Scientist: A lysine stands among the isoleucines of a helix, next to an exposed strand edge. That is our site on the EKC/KEOPS complex subunit PCC1 from Debaryomyces hansenii.

The target reads: MTTQTITDEKLSHQVSINIPFESEKQASIACNSLSPDLILRSTELSVSCRSSDRNLICEFSGSSDRVIRVAISSVIDNLKTIIECMDEFDAKEDVIFTEA

The starting minibinder, 94 residues long, reads: SRKKRRESLLENIRISVQFSNPEGEILHIVFSPGPGEGINIAVEARPKEPKSEREKREIAEDSLSFKLVREIVRKLAELHLTVARIIRRKIANN

Predicted structure:
């Protein structure tokens, strides 16, 4: 009888979310905006976000559906806020790149 | 140019989510533009190949973590619609 089997199942539920943006820069900004707000809590949950091309990729691993659900819901709510803010940044971003 | 680029993005938005569990089940969901200002949700499930009728029932019950999937799908559908509305607004204002 081994407790390692129980430990291996701790982060056995996995969810991956992919969200495309207008540009690589928008995806990177969204990723950076999420990273400081992510609270990695431990033996029950692992959350990471990265950008690749124009895509934001958020990966969740958790010990149960409930723990993952809370984390994913929080990230999605934060993303909605970030995307709404980027509506303004898109206009400023275009001006900055045009002038450069 | 930016308007045309945004129209192309609007038509080709794909938000996706993939759920997987230790039993090897995969549920892949893709959100894309539907008719009018609606949304299309495509679902692909790859259950473990069962060996008996009992295992078929057990795999279906494992894939029935409906509360997690329903809540996340609802939130991602809302996110997709929010993104689409923002892009449409930018197209109309320019």
């Amino acid at each position: 009888m081994t407790t390692q089997t129980i430990t291996d199942e701790k982060l056995s539920h996995q969810v991956s979310i992919n969200i495309p943006f207008e540009s690589e820069k928008q995806a990177s900004i969204a990723c950076n905006s999420l990273s400081p707000d992510l609270i990695l809590r431990s033996t029950e949950l692992s959350v990471s976000c990265r950008s690749s091309d124009r895509n934001l990729i958020c990966e969740f691993s958790g010990s149960s559906d409930r723990v993952i659900r809370v984390a994913i819901s929080s990230v999605i709510d934060n993303l909605k806020t970030i995307i709404e803010c980027m509506d303004e940044f898109d206009a400023k971003e275009d001006v900055i790149f045009t002038e450069a | 140019s930016r308007k045309k680029r945004r129209e192309s993005l609007l038509e080709n938005i794909r938000i996706s989510v993939q759920f997987s569990n230790p039993e090897g089940e995969i549920l892949h969901i893709v959100f894309s533009p539907g008719p009018g200002e609606g949304i299309n949700i495509a679902v692909e499930a790859r259950p473990k190949e069962p060996k008996s009728e009992r295992e078929k029932r057990e795999i279906a019950e494992d894939s029935l973590s409906f509360k997690l999937v329903r809540e996340i799908v609802r939130k991602l559908a809302e996110l997709h619609l929010t993104v689409a509305r923002i892009i449409r607004r930018k197209i109309a204002n320019n």

Colleague: That lysine is the target's Lys80. All structures and outcomes here are model predictions, untested by experiment. Each candidate is built on the best design so far, the reference, and compared with it.

Scientist: Tell me what R6L/S63Y does to predicted affinity.

Colleague: Probably lowers it. Leucine cannot keep the salt bridge from binder Arg6 to target Glu22, and binder Lys90 loses that partner too, although binder Arg2 picks it up. The new tyrosine finds no lasting contact.

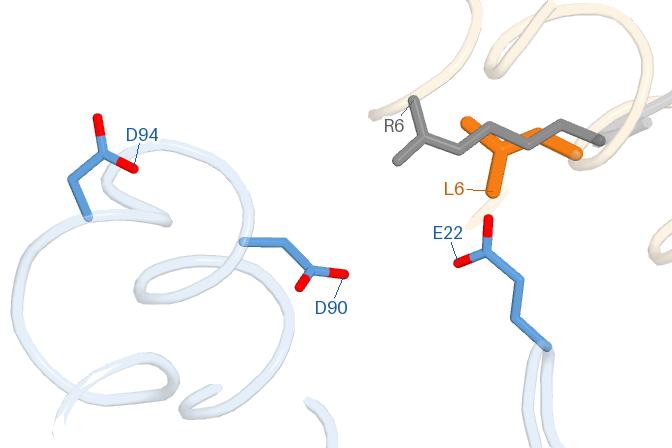
R6L near target Glu22, Asp90 and Asp94, with the old side chain gray, the new one orange and target residues blue. Each close-up shows one of several predicted models, with close polar atoms joined by dashes; the text goes by what most predictions agree on, which may be fewer bonds.

Scientist: Quick sanity check on R6L/Q18D: gain, loss, or wash?

Colleague: A predicted wash. Binder Leu6 rests against target Glu22 while binder Arg2 supplies the salt bridge. The new aspartate keeps the backbone hydrogen bond to target Ser16.

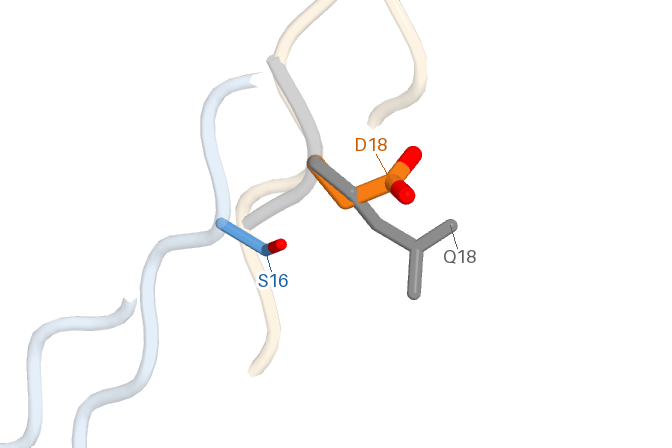
Q18D beside target Ser16.

Scientist: How does R2Y/Q18Y stack up against the reference?

Colleague: Behind it in predicted binding. Binder position 2 trades a salt bridge with target Asp94 for packing against target Phe97, and binder Arg6 loses its bridge too. Strand pairing survives, so the lost charge pairs may be the cost.

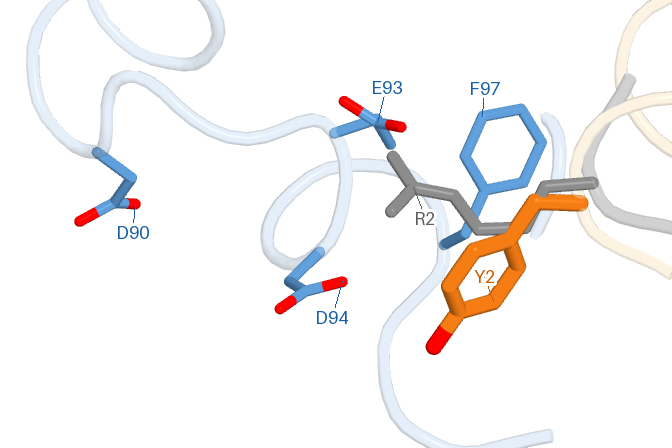
R2Y with target Asp90, Glu93, Asp94 and Phe97.

Scientist: With R6L/S16A/Q18D/P22E, would the binder hold on more firmly?

Colleague: No, less firmly, the model says. Binder Glu22 lands near target Asp8, pairing like charges. The backbone bonds at binder positions 16 and 18 persist, but the binder shifts, and its Ile15 leaves target Ile19. No single edit can be blamed.

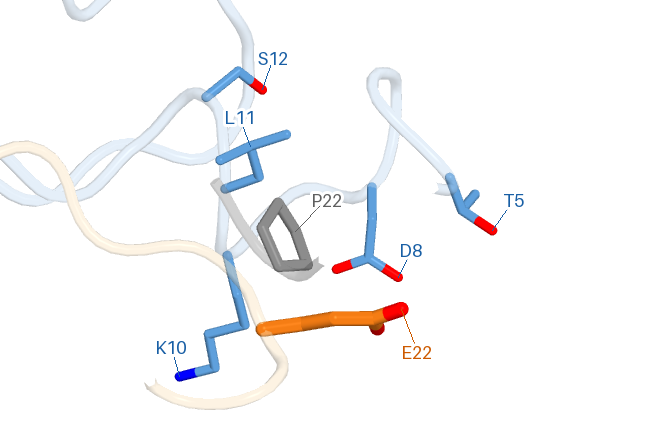
P22E with target Asp8, Lys10 and Ser12.

Scientist: Is binding impaired by N21L/K67P?

Colleague: Not at all; it's predicted to be enhanced, and this becomes the reference. Neither new residue makes much contact, but their neighbours do: binder Ser20 settles against target Gln14, and binder Leu68 against target Ile68. Proline may steady the start of the binder's third helix, though the two edits aren't separated.

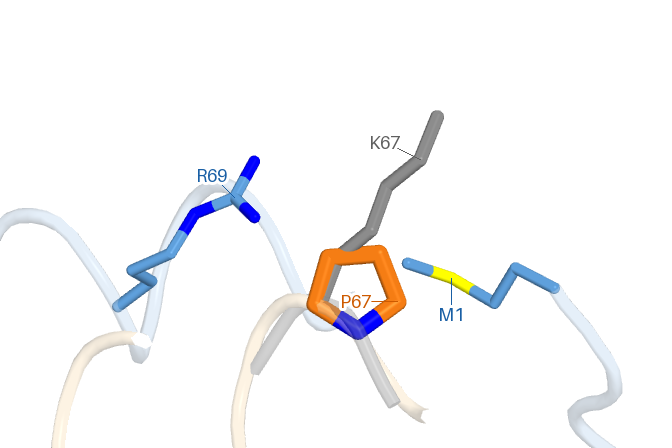
K67P with target Met1 and Arg69.

Scientist: What does S20I do to affinity?

Colleague: Leaves it about unchanged, by prediction. Isoleucine keeps the backbone pairing with target Gln14 and reaches target Ser12, while binder Thr82 slips off target Lys80. New contacts need not bring a net gain.

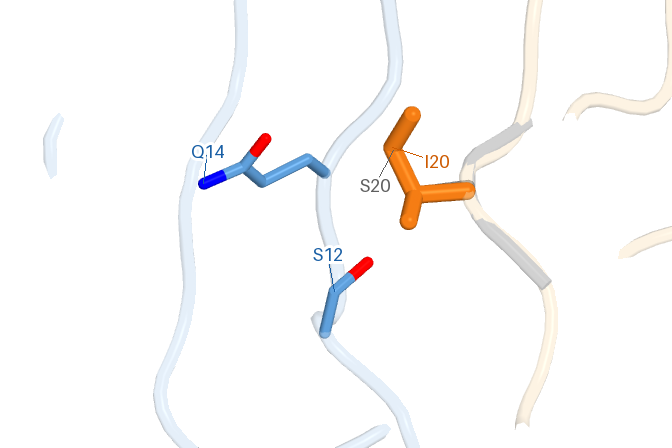
S20I beside target Ser12 and Gln14.

Scientist: S16Q/S20E/F66S/K75D: gain, loss, or wash?

Colleague: A computed loss. Binder Lys75 formed a salt bridge with target Asp77; aspartate breaks it and brings a negative charge to that acidic spot. The edited strand keeps its backbone bonds, so the charge reversal is a plausible culprit among the four.

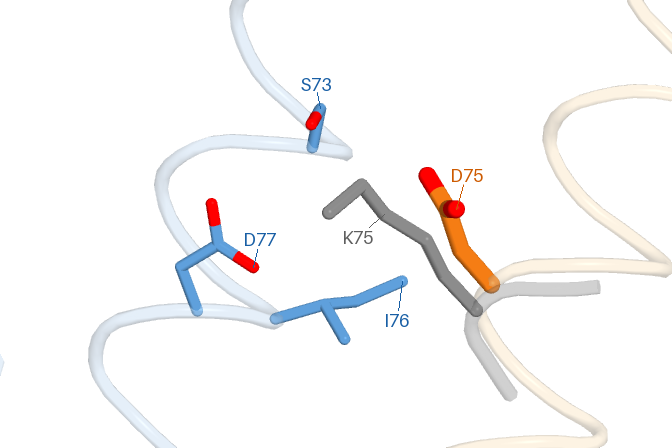
K75D with target Ser73, Ile76 and Asp77.

Scientist: How does P22E alone compare with the reference?

Colleague: Roughly level in modelled binding. Unlike proline, glutamate has a backbone NH to offer, and here it pairs with the backbone of target Lys10. It also sits near target Glu9, where repulsion may cancel the benefit.

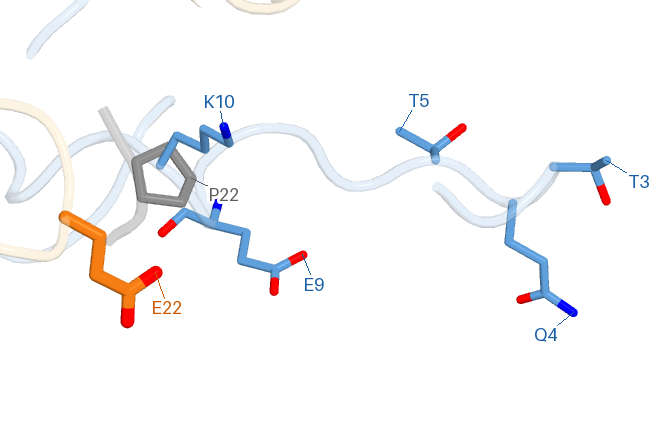
P22E near target Glu9 and Lys10.

Scientist: Would L21T give a firmer hold?

Colleague: No, the expected hold is about the same. Leucine had no lasting target contact, and threonine only grazes target Ser12, so this side chain seems to contribute little directly.

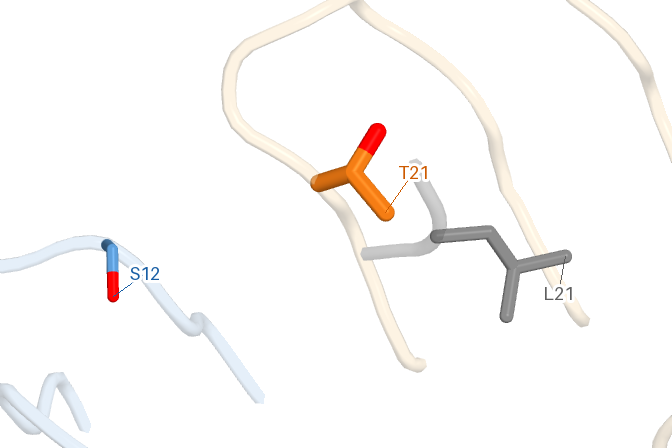
L21T beside target Ser12.

Scientist: Does Q18D alone impair binding?

Colleague: No, it's slightly enhanced in the prediction, and the edit is carried forward. Aspartate makes the same backbone bond to target Ser16 as glutamine did, so the contacts don't explain the gain.

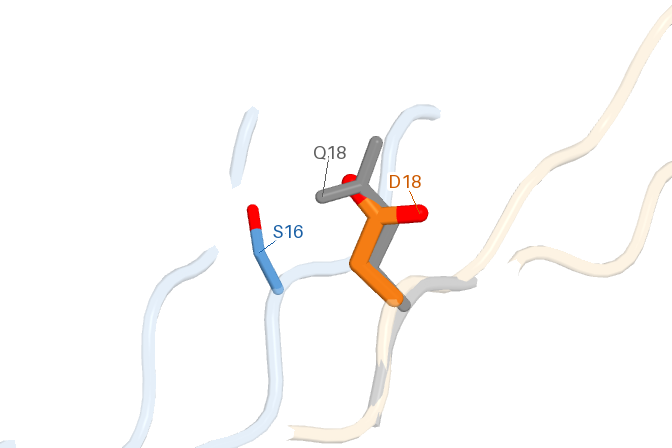
Q18D opposite target Ser16.

Scientist: Tell me what E25D/I72T/T82L/V83M does to affinity.

Colleague: Raises it, as computed, giving a new reference. Binder Thr82 touched only target Lys80; leucine also reaches target Ile83 and Glu84. Binder Val83 hardly reached target Ile83, whereas the longer, flexible methionine nestles against the target's Ile19, Phe21 and Ile83. Filling this hydrophobic groove between strand and helix probably helps, though no edit is isolated. Binder Thr72 still meets target Ile72, and binder position 25 stays out of contact.

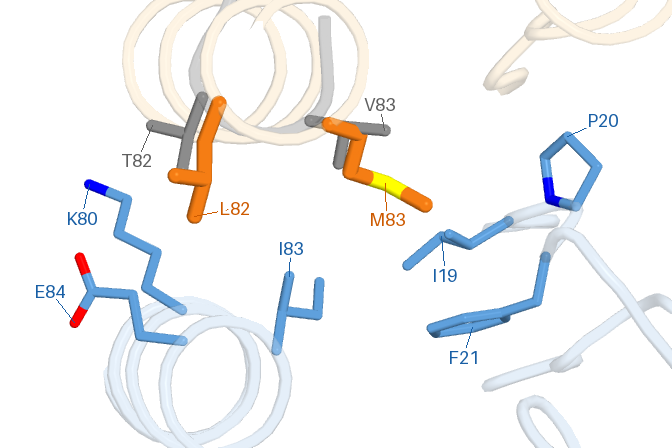
T82L/V83M with target Ile19, Phe21, Lys80, Ile83 and Glu84.

Scientist: Quick check on K4A/I39V: gain, loss, or wash?

Colleague: A wash in the model. Neither position engages the target consistently, before or after, which fits the lack of effect.

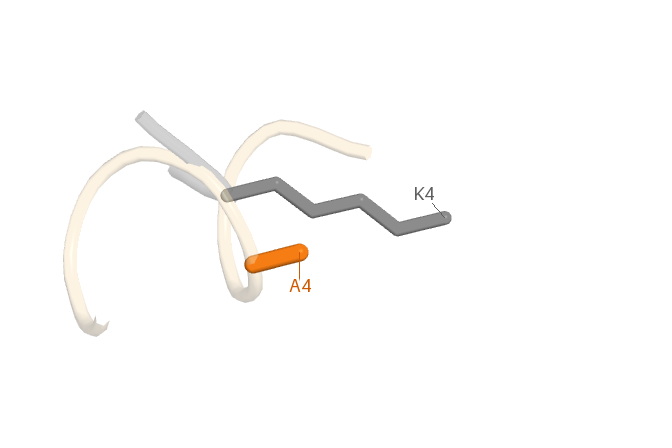
K4A, with no target residue near enough to draw.

Scientist: How does E78D stack up?

Colleague: Roughly level on predicted binding. The shorter aspartate loses the salt bridge to target Lys80, while binder Glu71 regains one with target Arg69. The lost bridge may be worth little, or be compensated.

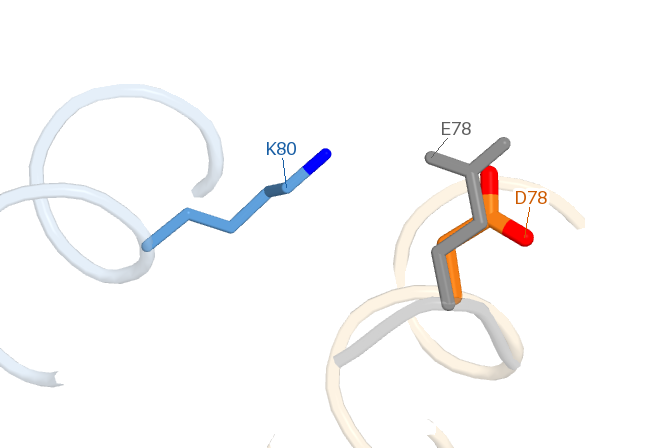
E78D and target Lys80.

Scientist: Would S20E/R54K/P67K/R88K grip the target more firmly?

Colleague: No, a weaker grip is predicted. Binder Glu20 keeps the strand pairing but loses serine's additional hydrogen bond to the backbone of target Gln14. Binder Lys67 gives up proline's rigidity and lies against the like-charged target Arg69. Either could hurt; the other two edited positions stay clear of the target.

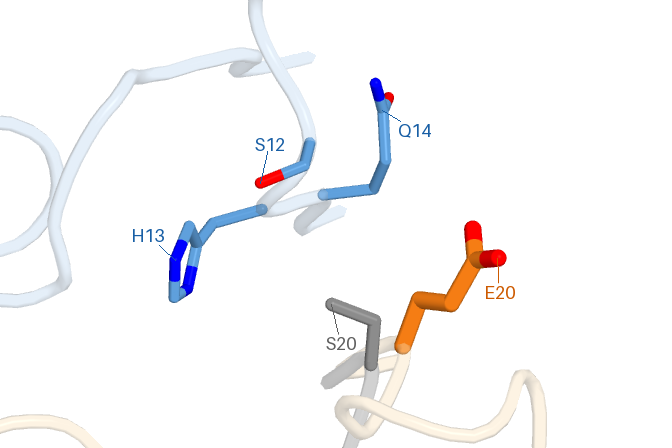
S20E with target Ser12, His13 and Gln14.

Scientist: Is binding impaired by L68G?

Colleague: No, it's predicted to be preserved. Leucine lay against target Asp65, Ile68 and Arg69, while glycine merely brushes the arginine. The contacts don't explain why losing so much packing costs so little.

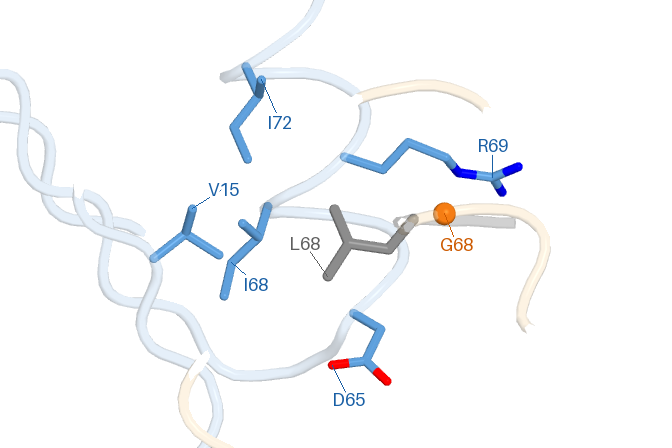
L68G with target Asp65, Ile68 and Arg69.

Scientist: What does N12V/K75Y/I86H/K90I do to affinity?

Colleague: Leaves the computed affinity about where it was. Both binder lysines give up their salt bridges, but tyrosine spreads over target Ile72, Ser73 and Ile76, and valine reaches target Phe21 and Glu22. Histidine and the new isoleucine both meet target Asp87. Added packing may offset the lost charge pairs.

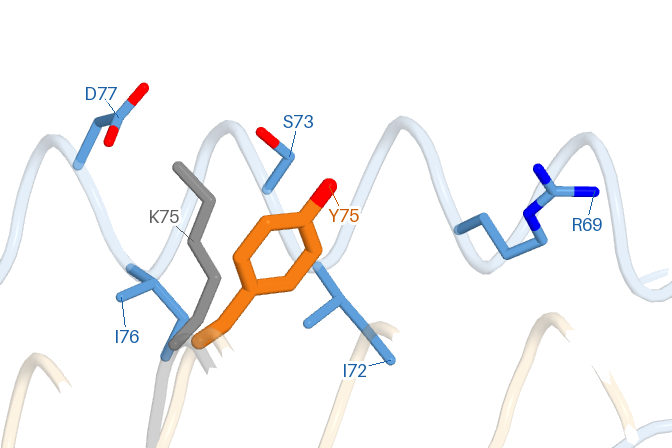
K75Y with target Ile72, Ser73, Ile76 and Asp77.

Scientist: And L9N/S16Q/K75M/L79Y: gain, loss, or wash?

Colleague: An expected wash. Methionine keeps lysine's packing against target Ser73 and Ile76, without its polar bonds. Tyrosine meets the same target residues as binder Leu79 did: Ile19, Leu79, Lys80 and Ile83. Preserving that coverage may be enough.

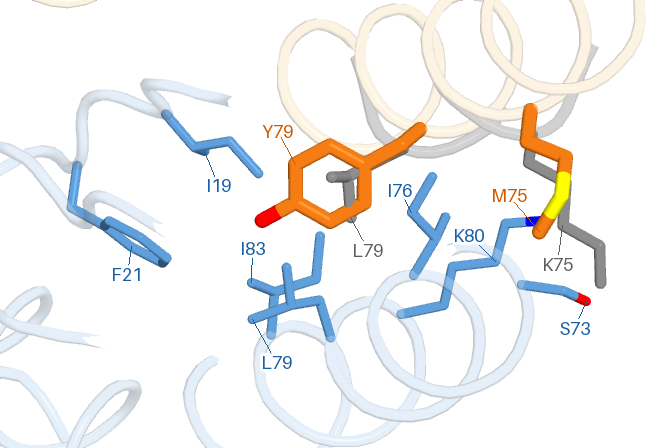
L79Y/K75M with target Ile19, Ser73, Ile76, Leu79, Lys80 and Ile83.

Scientist: Where does R2N/S16Q/P67K/K75D stand against the reference?

Colleague: Far behind it in predicted binding. The model finds no reliable bound arrangement, so there are no new contacts to interpret. P67K and K75D each appear in another losing candidate, which casts suspicion on them without isolating either.

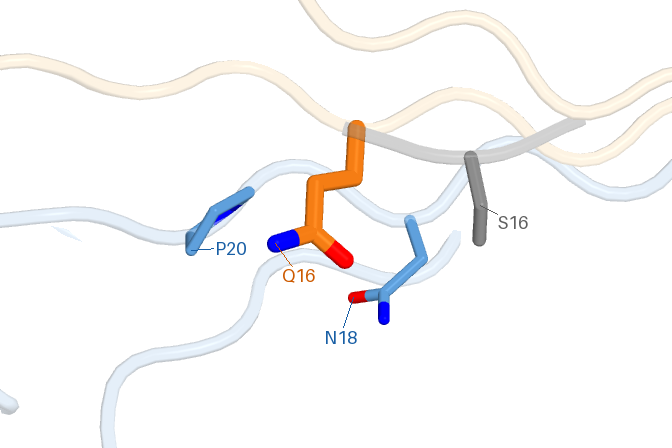
S16Q with target Asn18 and Pro20.

Scientist: With F19I, would the binder hold more firmly?

Colleague: No, about as firmly as before, by prediction. Isoleucine covers target Val15 as phenylalanine did, suggesting that a hydrophobic side chain serves here without an aromatic ring.

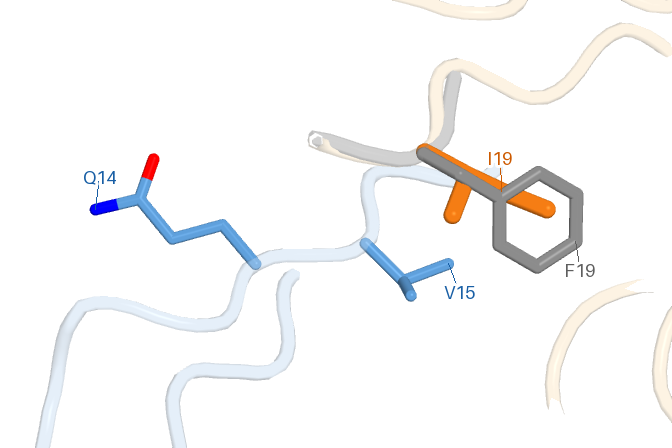
F19I beside target Gln14 and Val15.

Scientist: Which design is best overall?

Colleague: The one carrying N21L/K67P, Q18D and E25D/I72T/T82L/V83M. It is predicted to bind far better than the start, with a confidently modelled interface.

Its sequence is: SRKKRRESLLENIRISVDFSLPEGDILHIVFSPGPGEGINIAVEARPKEPKSEREKREIAEDSLSFPLVRETVRKLAELHLLMARIIRRKIANN

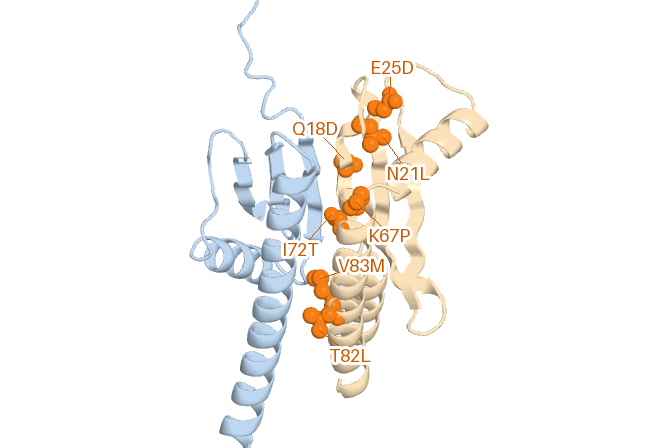
The whole final complex, with the target pale blue, the binder pale orange and side chains that differ from the start as orange spheres.

Scientist: So what does this target want from a binder?

Colleague: The predictions favor a paired strand and a closely packed helix. Binder positions 16, 18 and 20 bond through their backbones to target Asn18, Ser16 and Gln14, with aspartate slightly preferred over glutamine at 18. Alternating with them, hydrophobic binder residues 15, 17 and 19 cover target Ile19, Ile17 and Val15.

On the binder's helix, they favor sizeable nonpolar side chains, Leu79, Leu82 and Met83, around the target's Ile19, Phe21, Lys80 and Ile83, with Pro67 near the helix's start. Binder Lys75, Arg89 and Lys90 complement the target's acidic residues, although candidates with uncharged packing residues at 75 and 90 stay level.

They disfavor candidates that put aspartate at binder position 75, put glutamate at 20 or return lysine to 67, though each of those warnings rests on combined edits.